Researcher: A strand isoleucine, approached by both CDR1 and CDR2 of our nanobody, marks this site on poxvirus glutaredoxin-1.

The target is: MAQKFVTDKIKEDRITLFIKEGCPFCKRAIDFLTQRQFRKYKLSIYDIAEFKQEHELRDYFYTSTGANTVPRIFIGLTSIGGYSDMIELYQTGELYDMISVAKC

The starting nanobody, numbered sequentially, is: EVQLQASGGGFVQPGGSLRLSCAASGSTDSINFIGWFRQAPGKEREFVSAILWDPGSFSYYADSVKGRFTISRDNSKNTVYLQMNSLRAEDTATYYCAPIGEGLFSLSYDYWGQGTQVTVSS

Folding the sequences together gives this model.
Amino acid sequence: MAQKFVTDKIKEDRITLFIKEGCPFCKRAIDFLTQRQFRKYKLSIYDIAEFKQEHELRDYFYTSTGANTVPRIFIGLTSIGGYSDMIELYQTGELYDMISVAKC
Amino acid sequence: EVQLQASGGGFVQPGGSLRLSCAASGSTDSINFIGWFRQAPGKEREFVSAILWDPGSFSYYADSVKGRFTISRDNSKNTVYLQMNSLRAEDTATYYCAPIGEGLFSLSYDYWGQGTQVTVSS
């Protein structure tokens, strides 16, 4: 159930963001990824409240991505972790490389 | 570039309903969000609701309208809708739709065109 929820939503041609309403780091991730420099990339955003048993979804995130927190960020089908992980990849220049590969 | 036109305003009694429309023309390929904003006379413009244009489940509402307003889109018509139910006098304002540029949560807003008037009065 939780795995299918996630795998149905992530796609090779886009960035996918799993968030929860009211989460400050989720807001920062949305604002970061909707900056002008990222506007040409497809961005899908899902609130984890869509999944009836949130704890099962968070357990799946933990086992599949290493943390049960939101935001959970996918470049194509690849998890890059949460907000701090994304910012680190941005600062090293790796984020753009990953987005480019997923968008080819 | 995208052009947005808001319409559907009117006069309604408290407790009534209206549906606003925001028709998009031109290129929509670079839009992340389309948002609704409102401004009452003598007040600052305020955020009402936003919807993700691309596939996804994300819609966002100001606390003052949550549970009463519903934002939706019909991509076959390039149109975003705001269904406003249980209207109150404090919802009286000119309503604008706009593409949200940078900073959905940092309140950085692009230029807005003409709005549509909503008046809630007994």

How does it sit?

Modeller: CDR2 lies along the target strand carrying I45, CDR3 covers the helix bearing K27, I30, D31 and T34, and CDR1 reaches target R39. All structures and binding effects here are computed, not measured. Each variant is compared with the template, the best design so far.

Researcher: In CDR3, L104 and F105 make backbone hydrogen bonds to target D31, and F105 also lies against K27 and I30. What about L104P/F105R?

Modeller: Predicted affinity decreases sharply, and no reliable pose emerges. Proline lacks an amide hydrogen and arginine might repel target K27, but either swap could be responsible.

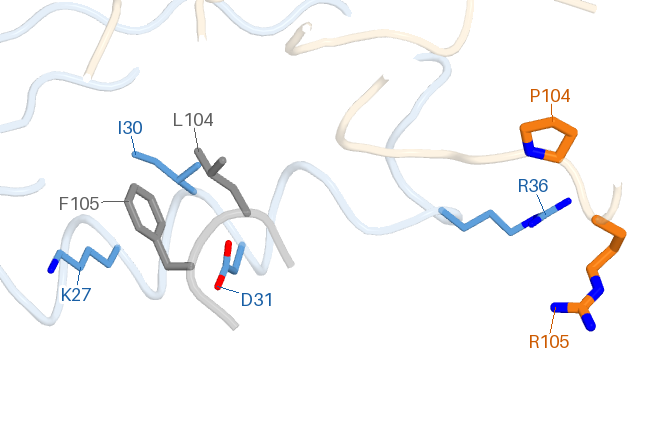
L104P/F105R laid onto the earlier pose, with old side chains gray, new ones orange and target K27, I30, D31 and R36 blue. In every panel, a dashed line is a polar contact in that particular model; a bond that most other predictions lack is treated as absent in the text.

Researcher: And F105M alone, replacing that ring on the helix?

Modeller: It underperforms in silico, with its placement uncertain. Flexible methionine may be a poor substitute for a broad, flat ring.

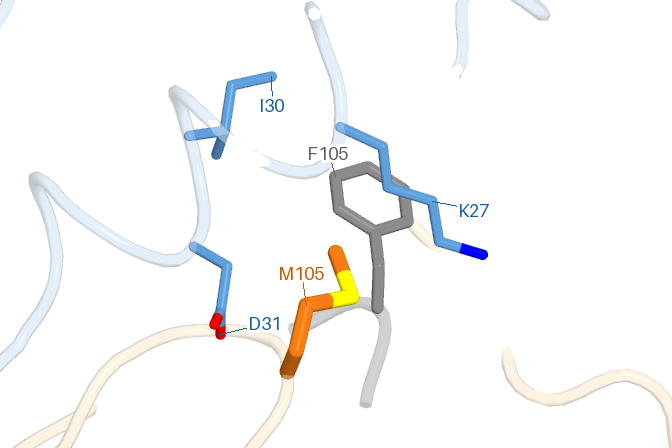
F105M beside target K27, I30 and D31.

Researcher: S30 in CDR1 rests against target R39. What does S30D do?

Modeller: Computed binding is essentially unchanged, so the template stays. Aspartate only grazes R39, perhaps too short to pair with it, and binder S57 loses hydrogen bonds to target I45, D47 and E50.

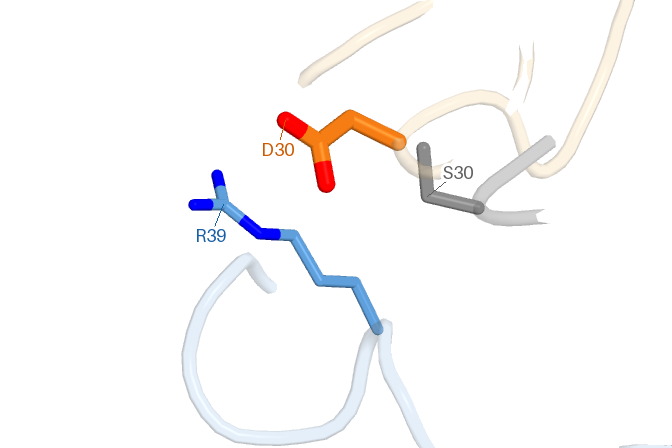
S30D beside target R39.

Researcher: L52 in CDR2 contacts target S44 and I45. How does L52Q fare?

Modeller: Predicted affinity increases, and this becomes the template. Glutamine keeps the I45 contact and hydrogen-bonds to the target's L43 backbone, while binder L104 gains a backbone bond to T34. An amide probably suits the strand's exposed polar edge, which leucine cannot satisfy.

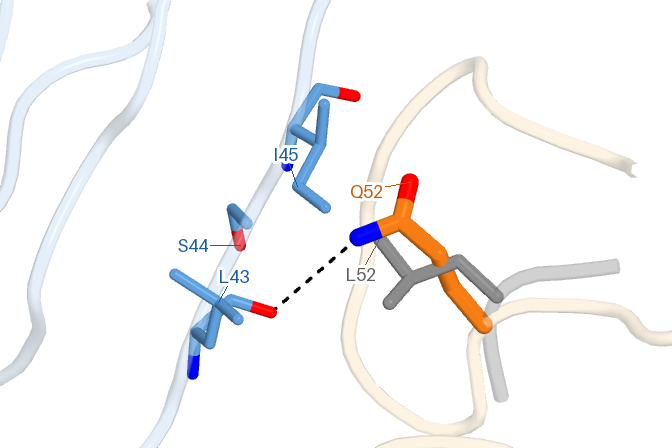
L52Q beside target L43, S44 and I45.

Researcher: F33 in CDR1 now touches target T34 and I45. What about F33L?

Modeller: It outperforms the template in silico and replaces it. Leucine keeps both contacts, and neighboring N32 gains contact with target K42 and a hydrogen bond to the L43 backbone. The smaller side chain may let CDR1 settle closer.

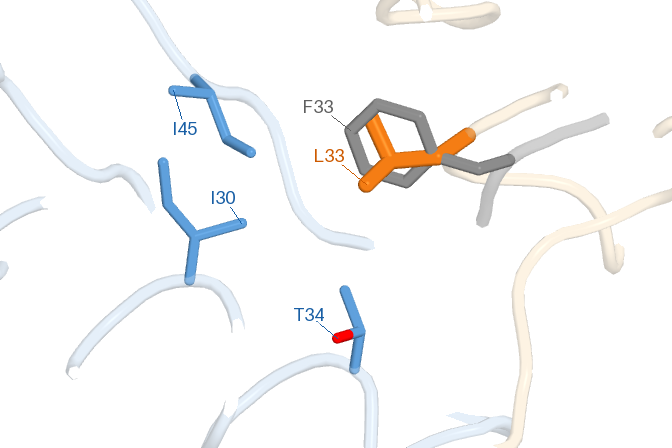
F33L beside target I30, T34 and I45.

Researcher: S30 now only brushes target R39, and G101 in CDR3 bonds through its backbone to R36 and R39. What happens with S30E/G101W?

Modeller: Computed binding goes up, and both swaps carry forward. E30 forms a salt bridge with R39 and touches K40. W101 keeps the R36 backbone bond and lies against both arginines. A long acid and an aromatic ring plausibly suit this basic loop, though their contributions cannot be separated.

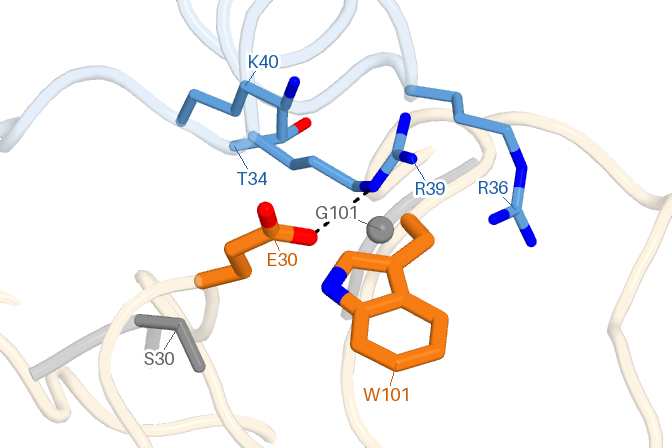
S30E/G101W beside target T34, R36, R39 and K40.

Researcher: F58 in CDR2 covers target I19, I30 and I45, while G103 in CDR3 pairs backbones with T34. And F58Y/G103L?

Modeller: This is expected to be a much weaker binder. Tyrosine loses I19, leucine contacts D31 instead of bonding to T34, and binder L104 and S106 lose bonds to the helix. A hydroxyl among isoleucines or crowding within CDR3 could each contribute.

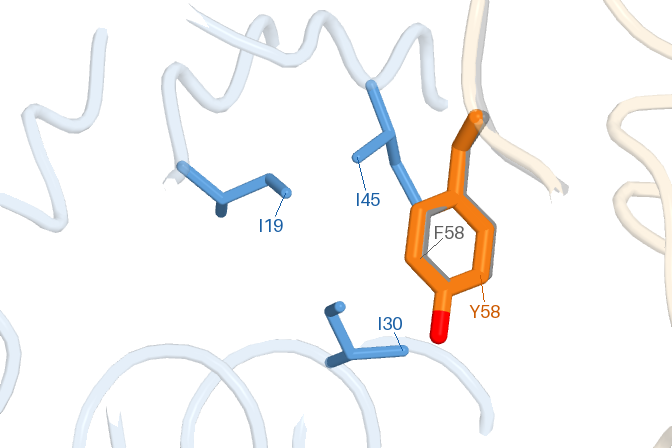
F58Y beside target I19, I30 and I45.

Researcher: L104 touches target I30, with backbone bonds to D31 and T34. What does L104V give?

Modeller: Predicted affinity decreases. Valine retains those contacts, so the cause is not obvious locally. Elsewhere, binder D54 loses target L43 and W101 loses its packing against R36, suggesting a subtly altered fit.

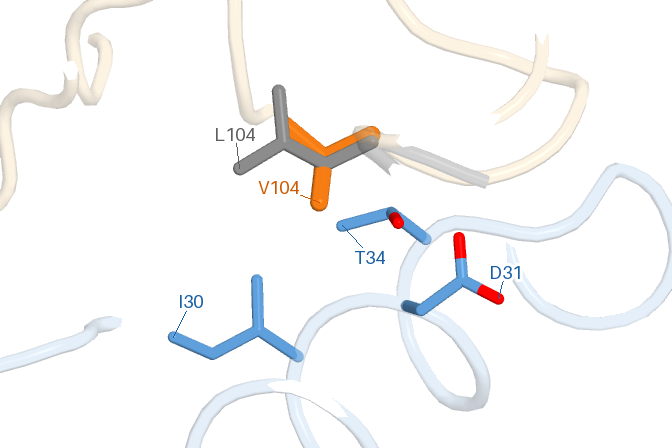
L104V beside target I30, D31 and T34.

Researcher: N32 in CDR1 hydrogen-bonds to the target's Y41 backbone and contacts L43. How about N32F?

Modeller: Computed binding goes down steeply. The ring lies instead against target T34, Q35, R36 and R39, and binder E30 loses its salt bridge. Asparagine's hydrogen bonding probably holds CDR1 in position.

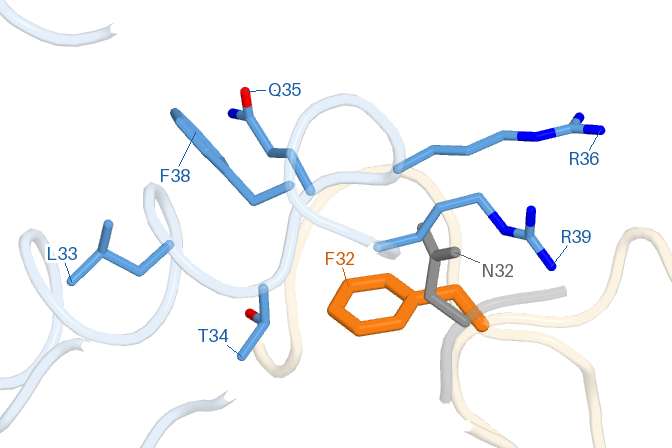
N32F with the old binder laid onto the new pose, beside target L33, T34, Q35, R36, F38 and R39.

Researcher: G103A adds just a methyl where the backbone pairs with target T34. What follows?

Modeller: It is expected to reduce affinity. Like leucine earlier, alanine touches D31 and forfeits the T34 bond. This close approach to the helix seems to require glycine.

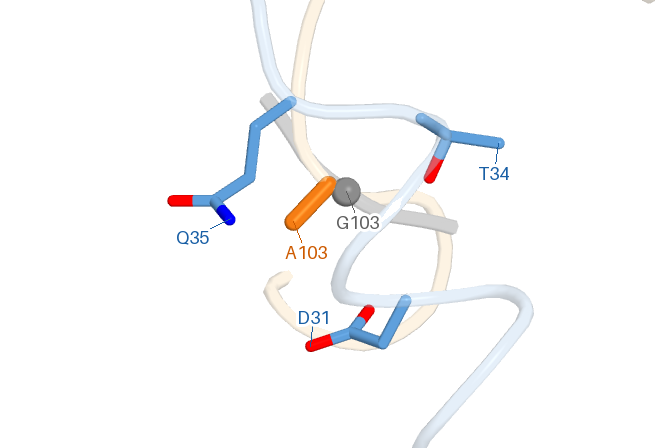
G103A beside target D31, T34 and Q35.

Researcher: N32G/L104K changes the asparagine at target Y41 and L43 and the leucine at I30. What is predicted?

Modeller: It underperforms badly in silico, without a dependable pose. Losing the amide or placing a charge against I30 could explain that; the pair leaves it unresolved.

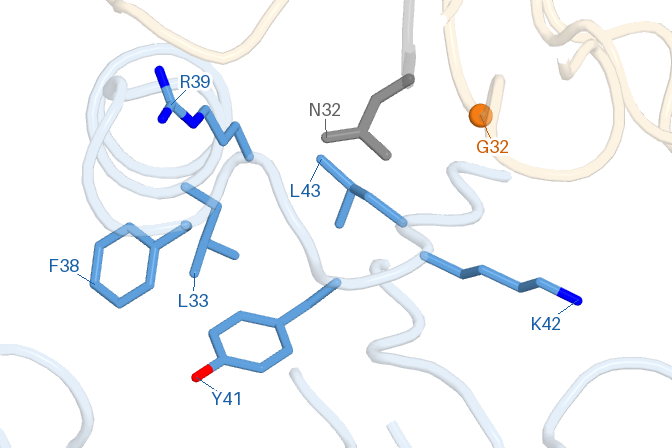
N32G beside target L33, F38, R39, Y41, K42 and L43.

Researcher: D54 in CDR2 contacts target K42 and L43, hydrogen-bonding to the latter's backbone. And D54E?

Modeller: Predicted affinity holds about level, leaving the template in place. Glutamate keeps K42 and trades the L43 bond for a salt bridge with target R14, apparently an even exchange.

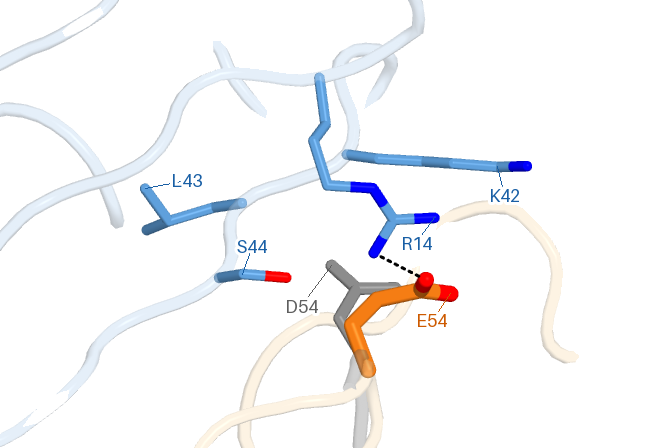
D54E beside target R14, K42, L43 and S44.

Researcher: What about F105S, at the ring lying over target K27, I30 and D31?

Modeller: Expect a weaker binder. Serine hydrogen-bonds to K27 but gives up the packing, and binder L104 loses its T34 bond. Together with methionine, this suggests the helix favors an aromatic surface.

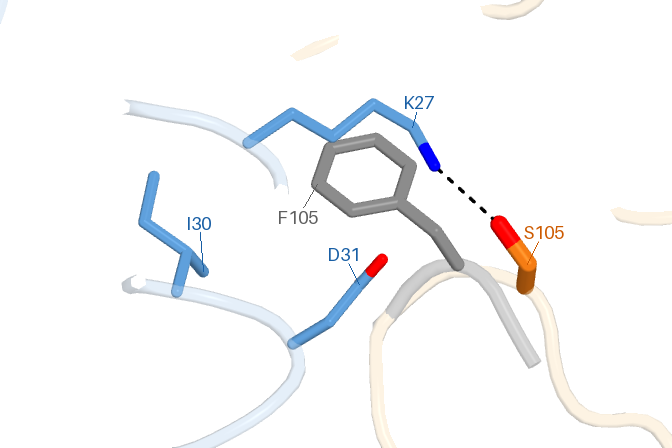
F105S beside target K27, I30 and D31.

Researcher: Binder L33 touches target T34, and S57 in CDR2 hydrogen-bonds to I45, D47 and E50. What does L33R/S57G do?

Modeller: Predicted affinity decreases greatly, and no credible pose is found. Arginine may crowd the interface, while glycine removes a hydroxyl and loosens the loop. Neither can be singled out.

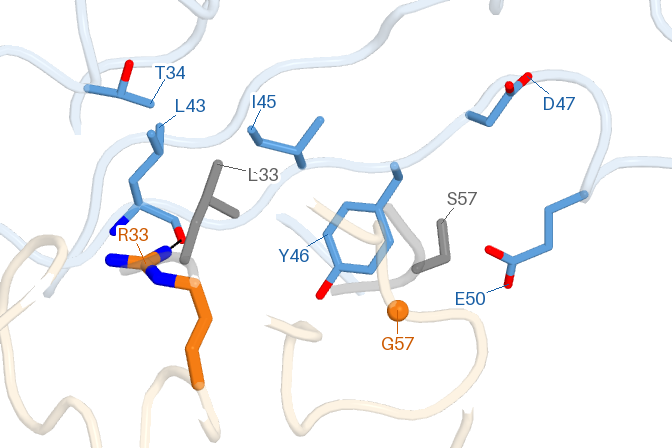
L33R/S57G beside target T34, L43, I45, Y46, D47 and E50.

Researcher: E102 in CDR3 makes a salt bridge with target R36. How does E102F compare?

Modeller: Computed binding goes down. Phenylalanine lies against R36, but the charge pair disappears, as does binder W101's packing there. The acid probably complements this arginine better than another ring does.

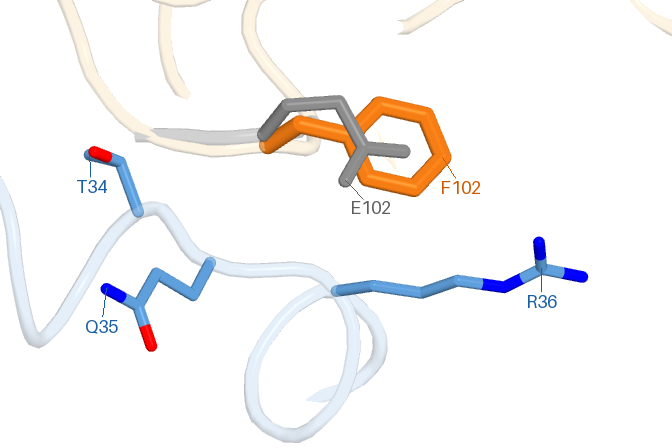
E102F beside target T34, Q35 and R36.

Researcher: And D54V, replacing the aspartate at target K42 and L43?

Modeller: It is expected to enhance affinity and becomes the template. Valine only skims target R14, K42, L43 and S44, and binder N32 regains K42, as it also did with glutamate. The contacts do not explain the gain, though shedding an acid might lower the cost of displacing water.

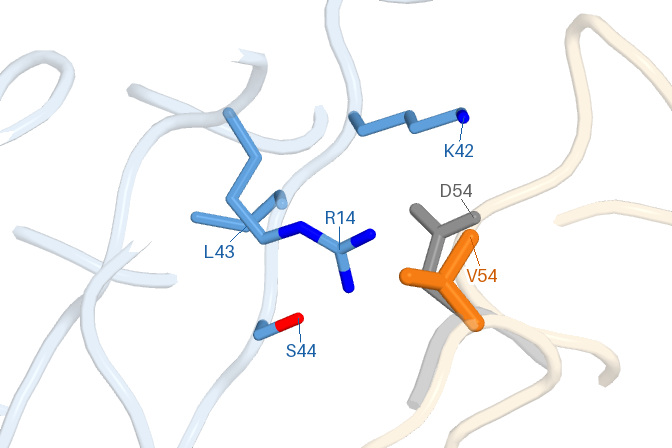
D54V beside target R14, K42, L43 and S44.

Researcher: G56 in CDR2 lightly touches target I45 and Y46. What about G56P?

Modeller: Predicted affinity decreases markedly. The pose shifts: proline meets target K42 and L43, binder N32 moves to T34, R36 and R39, and E30 loses its salt bridge. Proline probably cannot adopt the turn that glycine allows.

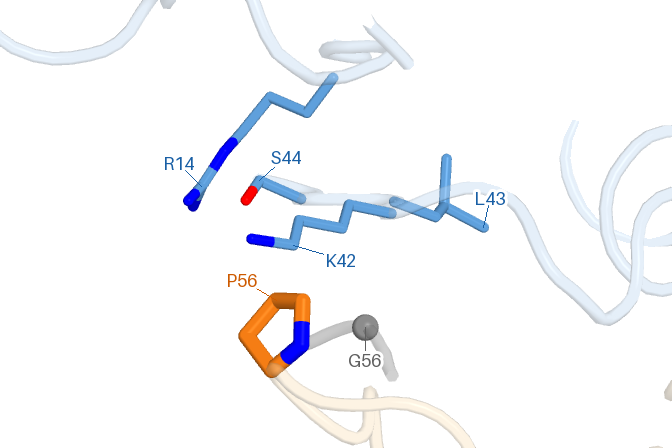
G56P with the old binder laid onto the new pose, beside target R14, K42, L43 and S44.

Researcher: Which design is best overall?

Modeller: The one carrying S30E/F33L/L52Q/D54V/G101W. Its modelled interface is confident, and it is expected to be a far stronger binder than the start.

Its sequence is: EVQLQASGGGFVQPGGSLRLSCAASGSTDEINLIGWFRQAPGKEREFVSAIQWVPGSFSYYADSVKGRFTISRDNSKNTVYLQMNSLRAEDTATYYCAPIWEGLFSLSYDYWGQGTQVTVSS

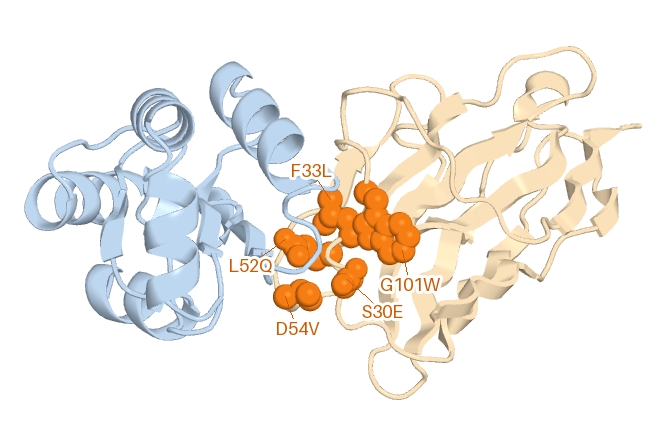
The whole final complex, target pale blue and binder pale orange, with side chains that differ from the start as orange spheres.

Researcher: So what does this target want from a binder?

Modeller: Along the target's Y41 to I45 stretch, the predictions favor amides that bond to backbone, as binder N32 and Q52 do, with leucine at 33 and valine rather than an acid at 54. Binder S57 and F58 also pair with the strand, F58 covering the isoleucine patch, though neither was changed alone.

Against the helix, they favor glycine at 103, leucine at 104 and phenylalanine at 105, preserving backbone bonds to target D31 and T34. At target R36 and R39, they favor glutamate at 102 and the E30/W101 combination.

They argue against proline at 56, any side chain at 103, a bulky ring at 32, and giving up either the ring at 105 or the charge at 102.